The target is a DUF1801 domain-containing protein from Telluribacter, possibly just one domain of it.

Target sequence: METTPYEYIEKQNPHVRGILFTMLGVIQTADEGISCRMNWGIPFFYFRGSSWCYLAFVKKWNCVEIGFTRGHLLPNNSGILLDRGRNTVRSIAFSSLQDFYSREEAVREVIQEALLLDISDTNYRPQIPR

Starting antibody Fv, numbered sequentially along each chain: VH: QVQLQESGAELVRPGASVKLSCKASGYSKVSGRLNWVKQRPGQGLEWIGNIDAGDGETNYNQKFKDKATLTVDKSSNTAYIQLSSPTSEDSAVYYCTRRYSGLQYWGQGTTLTVSA VL: DIQLTQSPALMSASPGEKVTMTCSASSSNASIYWYQQKPRSSPKPWIYLAPLLRSGVPARFSGSGSGTSYSLTISSMEAEDAATYYCQQILKKPKTFGGGTKLELK

Predicted complex (target, then binder):
């Protein structure tokens, strides 16, 4: 039996489950072309055939994270993207649902910018600084 | 902002095909889908299907697959629903809807009356 | 298909009363949206993704739930809240609505 994203969420403690469930919905409803399946033991999200972010509880930081696989290309205008010493991945961390509610517009903007990267990447040559 | 403007009320005879429209404006991305929802008088809401404004790809609720045909005119950002062989069961308000960045937007609705 | 069951189908509340209505999904769904509909009007987006209020929705409204069980609560009923409330799931096709809860002013 394959573990589903919902089964992954249900395995977490109640506080974490609530955050994960809400963020799953936020990501999946951002565009009708988004799909979600398990990869590397956590929910990954796909758009136009490629993964673009994941959702996980990160024990090291004791928080839920949305990790953007090409996050280094995102403008981070609101400053909510964390690099945590990584070259390409950037993430948004949530210790509570209040962390999302207070930053909802910024979180949704980052998601939209990440989807635009995948549109450009799949249909055009790699972008060079212009 | 996102706006959905639907065509005006229609009165048709049974069997006379009818086509309703929904013009979308106020957003910068083309990747969205326009959904159609039916509501009979005094009753609940039913999702009919949707159509991609960019490439015309459709998804239908199986219940409506033989009743409704969804099309789009890309140049005018207008989606259409055509109802075949209307009966009194098709008398309803038809809404177009769209999700943009997680938020739902609804048109004002088009009332279709199929005379008895 | 995901079936959404709303309860109760009809309820009444006096001004100032707390109101709670429910939406139960036949399987887990992270995409529950709520709509308020008044007569002769289109449904208005009201609550999305369980707890989030659409802009302009009074703070007396709240949404909650996860998995298969969701609720909409009005902390203190006002006359303008009399309406029919629908829940919807939008991720699995066909997209489906609950049957609605009609809330009347007592």
């Amino acid at each position: 039996m394959e573990t589903t994203p919902y089964e992954y969420i249900e395995k977490q403690n109640p506080h974490v489950r609530g955050i994960l469930f809400t963020m799953l919905g936020v990501i999946q409803t951002a565009d009708e072309g988004i799909s979600c399946r398990m990869n590397w033991g956590i929910p990954f999200f796909y758009f136009r055939g490629s993964s673009w972010c994941y959702l996980a509880f990160v024990k090291k930081w004791n928080c839920v994270e949305i990790g953007f696989t090409r996050g280094h290309l995102l403008p981070n205008n609101s400053g909510i993207l964390l690099d945590r010493g990584r070259n390409t991945v950037r993430s948004i961390a949530f210790s509570s649902l209040q962390d999302f509610y207070s930053r909802e517009e910024a979180v949704r903007e980052v998601i939209q910018e990440a989807l635009l990267l995948d549109i450009s990447d799949t249909n055009y040559r790699p972008q060079i600084p212009r | 902002q996102v706006q959905l403007q639907e065509s005006g009320a229609e009165l048709v005879r049974p069997g006379a095909s009818v086509k309703l429209s929904c013009k979308a404006s106020g957003y910068s991305k083309v990747s969205g889908r326009l959904n159609w929802v039916k509501q009979r008088p005094g009753q609940g809401l039913e999702w009919i299907g949707n159509i991609d404004a960019g490439d015309g790809e459709t998804n239908y609720n199986q219940k409506f697959k033989d009743k409704a045909t969804l099309t789009v005119d890309k140049s005018s950002n207008t989606a259409y629903i055509q109802l075949s062989s209307p009966t009194s069961e098709d008398s309803a308000v038809y809404y177009c809807t769209r999700r943009y960045s997680g938020l739902q937007y609804w048109g004002q609705g088009t009332t279709l009356t199929v005379s008895a | 298909d995901i079936q959404l069951t709303q309860s109760p189908a009809l309820m009444s509340a006096s001004p100032g009363e707390k109101v709670t209505m429910t939406c139960s999904a036949s399987s887990s769904n992270a995409s529950i949206y709520w709509y308020q509909q008044k007569p002769r009007s289109s449904p208005k987006p009201w609550i999305y993704l369980a707890p989030l209020l659409r802009s302009g929705v009074p703070a007396r409204f709240s949404g909650s739930g996860s998995g298969t069980s969701y609720s909409l609560t009005i902390s203190s009923m006002e006359a303008e809240d009399a309406a029919t409330y629908y829940c919807q799931q939008i991720l699995k096709k066909p997209k489906t609505f609950g049957g609605g809860t009609k809330l009347e002013l007592k």

All structures and changes in binding described here are computed predictions, and none has been measured.

## Step 1: light-chain 91

If the light chain carries L to F at position 91, is binding predicted to get stronger? No, it weakens instead. L91, in CDR-L3, rests against Q28 in a target helix. The variant cannot be placed on the target with confidence, so its contacts are unknown, but a rigid aromatic ring may fit this spot less well than leucine. The starting design remains the running best.

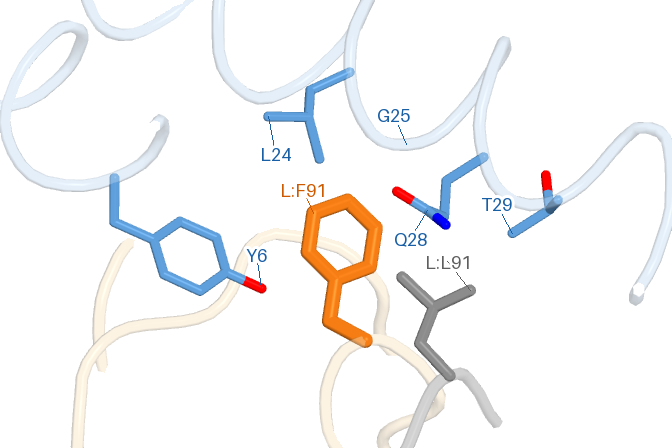
Light-chain L to F at position 91 near target Y6, Q28 and T29, with the old side chain gray, the new one orange and target residues blue. Dashes in these pictures mark polar contacts in a single prediction; some don't hold up in repeat predictions, and the text doesn't count them.

## Step 2: light-chain 48 and 49

After light-chain Y to F at position 48 and L to Y at position 49, is the antibody expected to bind more or less avidly? Less avidly, it seems. Framework Y48 hydrogen-bonds to target E104, while L49 in CDR-L2 lies over target G25 and V26. The variant's pose is uncertain. Losing the hydroxyl at 48 or crowding the helix at 49 could each explain the decline, and neither swap is kept.

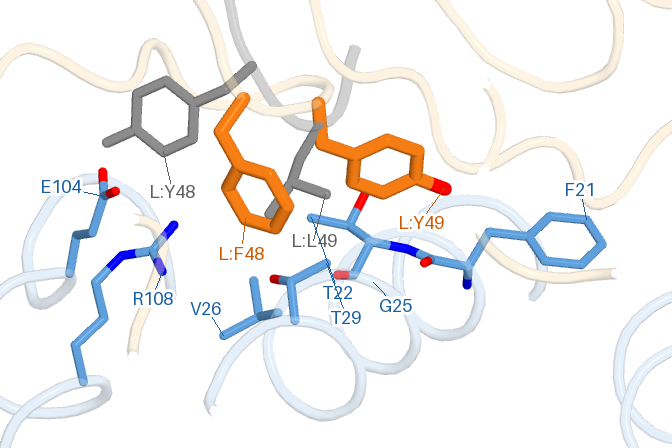
Light-chain Y to F at position 48 and L to Y at position 49, near target G25, V26 and E104.

## Step 3: heavy-chain 50

Is the variant with heavy-chain N to R at position 50 predicted to bind worse? Yes, worse. N50 in CDR-H2 hydrogen-bonds to E32 in a target loop. Arginine could in principle pair with that acid, but no reliable pose emerges. It may be too long for a place that asparagine already reaches, and N50 stays.

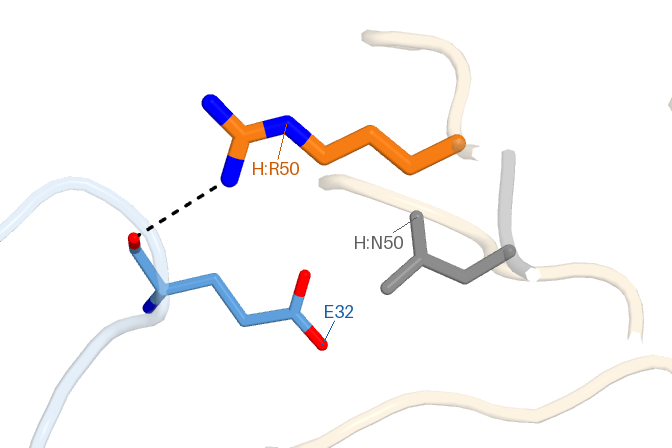
Heavy-chain N to R at position 50, beside target E32.

## Step 4: heavy-chain 99

With heavy-chain R to H at position 99, does modelled binding get stronger? Yes, it does. R99 in CDR-H3 hydrogen-bonds to the backbone of target T29, touches T29 and E32, and forms a salt bridge with E32. Histidine keeps everything but the salt bridge. The contacts don't explain the gain, though they suggest that this charge pair is dispensable. The variant becomes the running best.

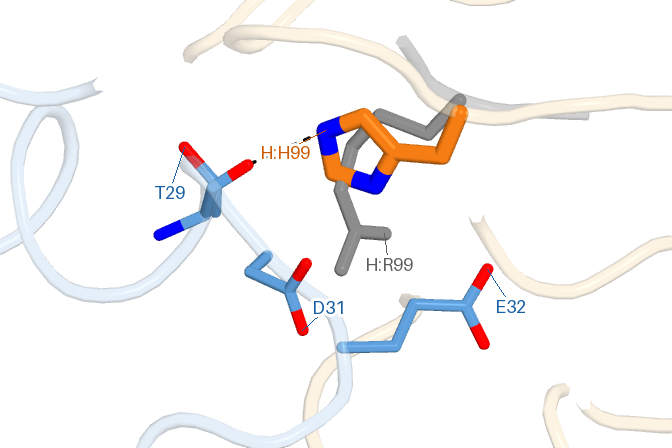
Heavy-chain R to H at position 99, near target T29, D31 and E32.

## Step 5: heavy-chain 101 and light-chain 95

After heavy-chain S to H at position 101 and light-chain K to H at position 95, is predicted binding more or less avid? Much less avid. S101 in CDR-H3 touches target Q112 and hydrogen-bonds through its backbone to target R108. K95 in CDR-L3 forms a salt bridge with target E32, which a shorter, mostly neutral histidine is unlikely to maintain. With no trustworthy pose, the loss cannot be assigned to either swap, and both are dropped.

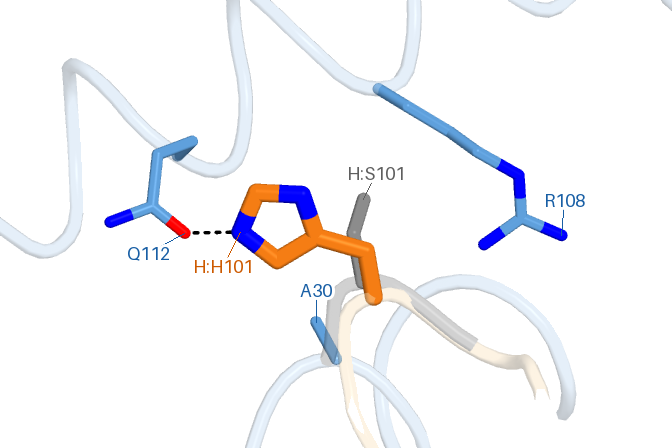
Heavy-chain S to H at position 101, near target A30, R108 and Q112.

## Step 6: light-chain 91

Is light-chain L to Q at position 91 expected to make binding worse? Yes, far worse. Glutamine is close to leucine in size but puts a polar amide against target Q28, and the model no longer settles on a pose. Taken with the phenylalanine result, this suggests that both the shape and the nonpolar surface of L91 matter. Leucine stays.

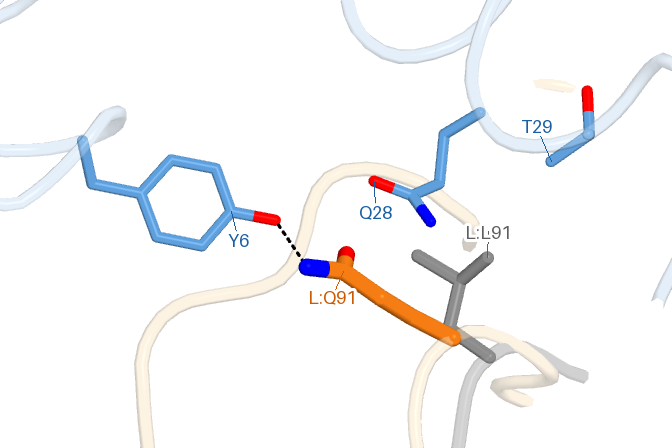
Light-chain L to Q at position 91, near target Y6, Q28 and T29.

## Step 7: heavy-chain 29 and 101

If the heavy chain carries K to F at position 29 and S to L at position 101, does predicted binding strengthen? No, it stays about the same. K29 in CDR-H1 only grazes target L116, and phenylalanine finds no lasting contact. L101 keeps serine's contacts with target R108 and Q112, and adds packing and a backbone hydrogen bond with target A30. Heavy-chain Y100 gains a hydrogen bond to target Q112, while heavy-chain V30 loses touch with target I119. Gains and losses may cancel, and the running best is unchanged.

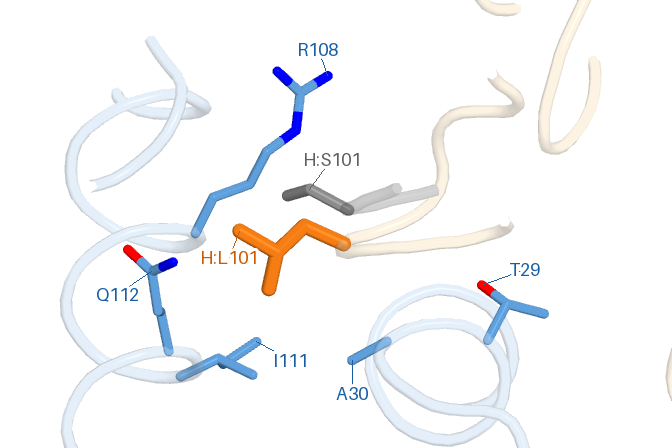
Heavy-chain S to L at position 101, near target A30, R108 and Q112.

## Step 8: light-chain 51

After light-chain P to L at position 51, does the modelled antibody bind more or less avidly? More avidly, it seems. P51 in CDR-L2 just brushes target Y101, and leucine lightly reaches both T22 and Y101. Such faint contacts explain little, though replacing proline may also let the loop settle more comfortably. The swap joins the running best.

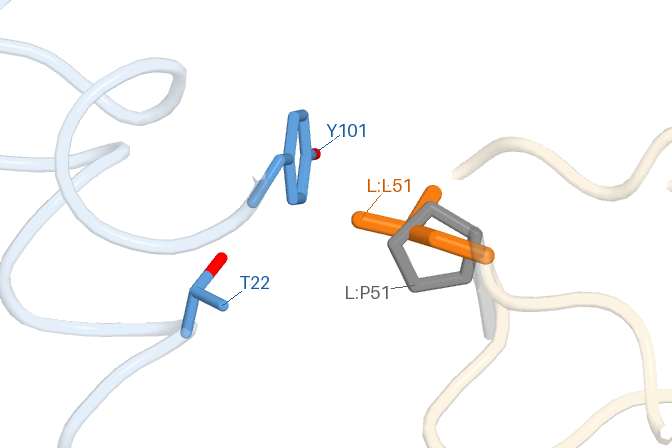
Light-chain P to L at position 51, near target T22 and Y101.

## Step 9: light-chain 49 and 52

Is the variant with light-chain L to I at both positions 49 and 52 predicted to bind worse? Yes, worse. In the running best, L49 covers target G25, V26 and T29, and isoleucine gives up T29. At 52, isoleucine adds target F100 to the existing contact with Y101. Branching nearer the backbone may spoil the fit at 49, but the swaps are not tested separately. Neither is carried forward.

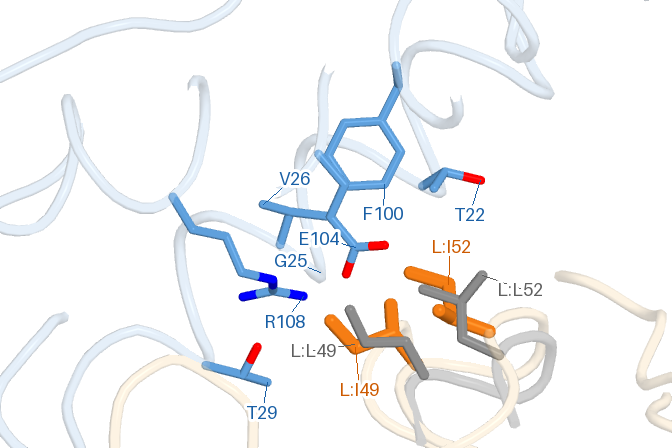
Light-chain L to I at positions 49 and 52, near target G25, V26, T29 and F100.

## Step 10: light-chain 30

With light-chain A to G at position 30, is binding expected to get stronger? No, it weakens sharply. A30 in CDR-L1 nestles against target Y6 and F21, and its backbone hydrogen-bonds to Y6. The glycine variant has no dependable pose. Removing the methyl group probably costs packing against these rings and loosens the backbone that makes the bond, so A30 stays.

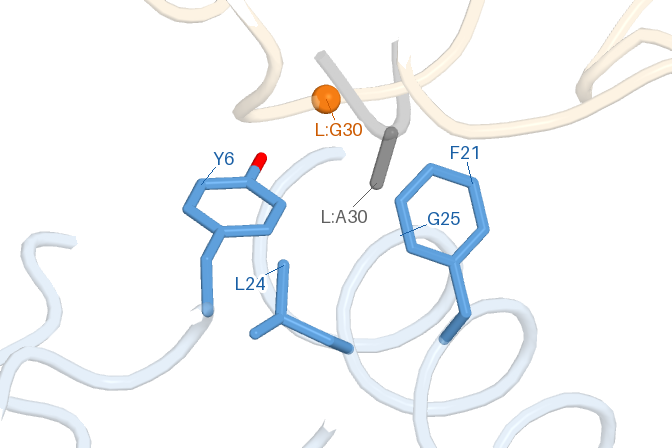
Light-chain A to G at position 30, laid onto the earlier design's pose, near target Y6, F21 and L24.

## Step 11: heavy-chain 30

After heavy-chain V to L at position 30, is computed binding more or less avid? Less avid. V30 in CDR-H1 sits among target D31, F47, L116 and I119. Leucine keeps L116 and I119 but trades D31 and F47 for Y124. New contacts appear elsewhere, including with target P129, while light-chain A30 loses its hydrogen bond to target Y6 and light-chain L49 leaves target T29. The longer side chain may shift the whole antibody, and it is not kept.

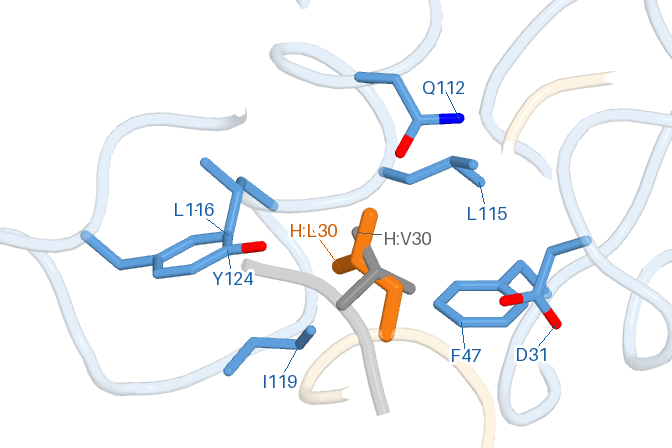
Heavy-chain V to L at position 30, near target D31, F47, L116, I119 and Y124.

## Step 12: light-chain 30 and 33

Are light-chain A to R at position 30 and Y to I at position 33 predicted to make binding worse? Yes, far worse. Before the swaps, A30 fits against target Y6 and F21, and Y33 only skims target T29. The variant cannot be confidently positioned. A long, charged arginine plausibly suits alanine's aromatic surroundings poorly, although the swap at 33 may contribute. Both are discarded.

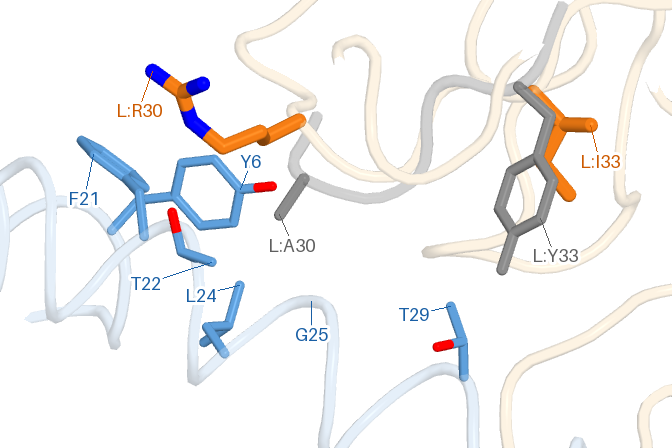
Light-chain A to R at position 30 and Y to I at position 33, near target Y6, F21 and T29.

## Step 13: heavy-chain 102 and light-chain 51

If the antibody carries heavy-chain G to D at position 102 and light-chain L to W at position 51, does modelled binding get stronger? No, it becomes much weaker. G102 in CDR-H3 forms a backbone-to-backbone hydrogen bond with target T29, and L51 lightly touches target T22 and Y101. No clear pose is found for the variant. Burying an acid against the helix could be costly, as could tryptophan's bulk. The running best stands.

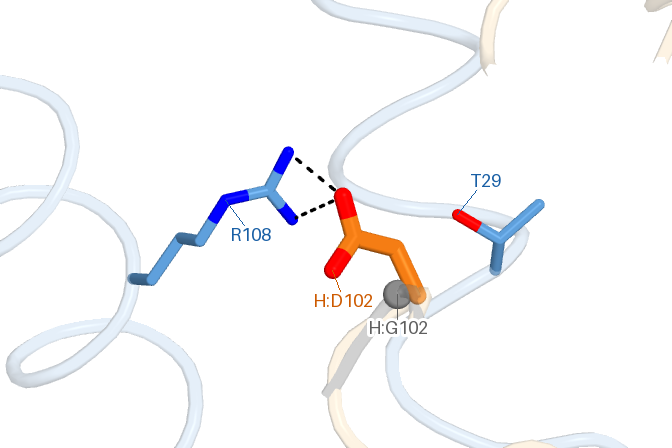
Heavy-chain G to D at position 102, near target T29 and R108.

## Step 14: heavy-chain 30 and 33

After heavy-chain V to T at position 30 and R to Y at position 33, is the antibody predicted to bind more or less avidly? More avidly, it seems. Threonine has valine's shape, and its hydroxyl allows a hydrogen bond to target D31 where valine only packs. It keeps target L116 and I119 and exchanges F47 for L115. Heavy-chain Y33 leans on target E32 as arginine does, and light-chain Y33 closes in on target T29. Threonine appears well suited to this partly polar site, but the credit belongs to the pair. Both swaps enter the running best.

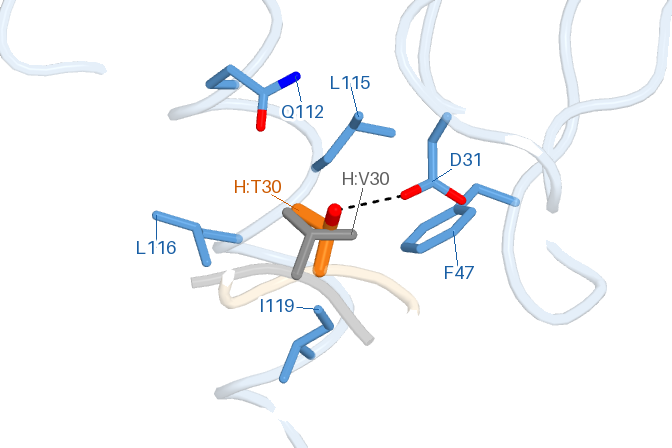
Heavy-chain V to T at position 30, near target D31, L115, L116 and I119.

## Step 15: heavy-chain 102 and light-chain 52

Is the variant with heavy-chain G to S at position 102 and light-chain L to F at position 52 expected to bind worse? No, better. Small, uncharged S102 keeps glycine's backbone bond with target T29 and adds hydrogen bonds to T29 and the backbone of V26. F52 spreads over target T22, F100 and Y101, where leucine meets only Y101. Heavy-chain L103 also reaches target R108, and light-chain L91 replaces light-chain Y33 against target T29. Either swap could be responsible, and both are carried forward.

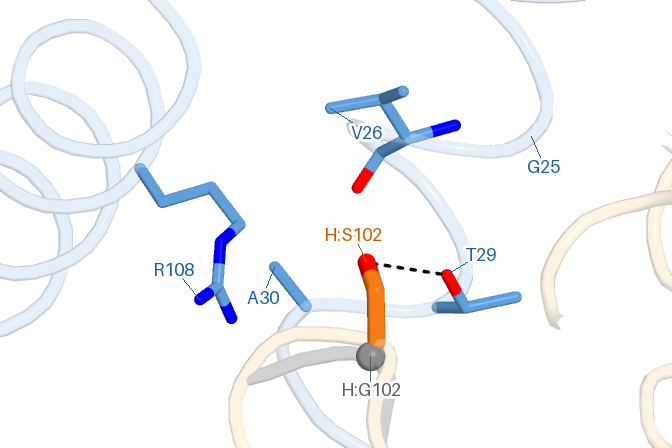
Heavy-chain G to S at position 102, near target V26, T29 and R108.

## Step 16: heavy-chain 99 and light-chain 29

With heavy-chain H to R at position 99 and light-chain N to L at position 29, does predicted binding strengthen? No, it stays about the same. Arginine restores the salt bridge to target E32 and the packing against T29, but heavy-chain S102 loses its hydrogen bonds to the backbones of target V26 and T29. Light-chain N29 grazes target Y6 and F21, and leucine grazes only F21. The salt bridge may come at the expense of neighboring bonds, though the second swap clouds that reading. Neither is adopted.

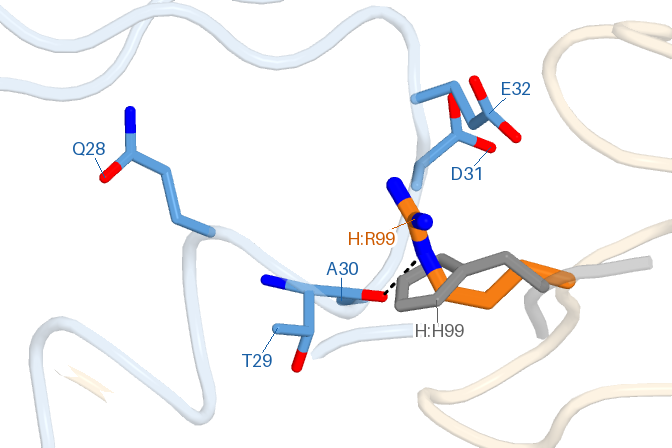
Heavy-chain H to R at position 99, near target T29, D31 and E32.

## Step 17: light-chain 33 and 91

After light-chain Y to D at position 33 and L to A at position 91, is modelled binding more or less avid? Less avid. Aspartate loses tyrosine's faint contact with target T29. L91 covers target Q28 and T29, whereas alanine hardly reaches Q28. Heavy-chain S102 trades its bond to target V26 for one to R108, and packing between light-chain Y48 and target E104 and between heavy-chain L103 and target R108 disappears. The smaller side chains probably leave the helix less well covered, and both swaps are dropped.

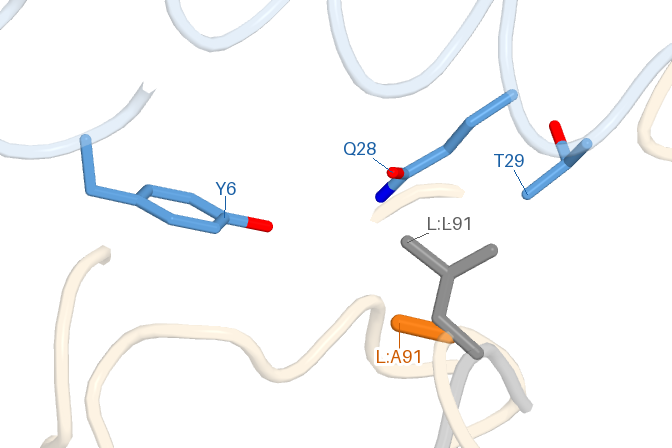
Light-chain L to A at position 91, near target Y6, Q28 and T29.

## What this target wants

The best design overall comes from step 15 and is predicted to bind far better than the start. It carries heavy-chain T30, Y33, H99 and S102, and light-chain L51 and F52.

Final sequence: VH: QVQLQESGAELVRPGASVKLSCKASGYSKTSGYLNWVKQRPGQGLEWIGNIDAGDGETNYNQKFKDKATLTVDKSSNTAYIQLSSPTSEDSAVYYCTRHYSSLQYWGQGTTLTVSA VL: DIQLTQSPALMSASPGEKVTMTCSASSSNASIYWYQQKPRSSPKPWIYLALFLRSGVPARFSGSGSGTSYSLTISSMEAEDAATYYCQQILKKPKTFGGGTKLELK

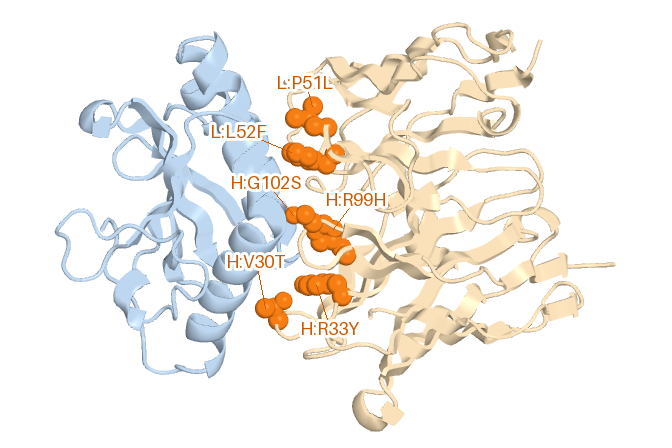
The final complex, with the target pale blue, the antibody pale orange and side chains that differ from the start as orange spheres.

The predictions favor a close fit around the target helix running from F21 to A30. Heavy-chain H99 and S102 supply hydrogen bonds to its backbone, while light-chain L49, I90 and L91 cover it with aliphatic side chains. Light-chain 30 appears to need alanine's small nonpolar group beside target Y6 and F21. Light-chain F52 offers an aromatic face to target F100 and Y101, leucine is preferred to proline at neighboring position 51, and light-chain Y48 gives a hydroxyl to target E104.

At the target's acidic loop, the predictions favor compact hydrogen-bonding residues: heavy-chain T30 and S31 for D31, and heavy-chain N35 and N50 for E32, with light-chain K95 providing the salt bridge. They give no support to adding arginine at heavy-chain 50 or 99 just because an acid is close. They also argue against lengthening heavy-chain 30, stripping light-chain 30 to glycine, or making light-chain 91 polar or aromatic. An acid at heavy-chain 102 and large residues at light-chain 30, 49 or 51 deserve caution too, although those are seen only in paired swaps.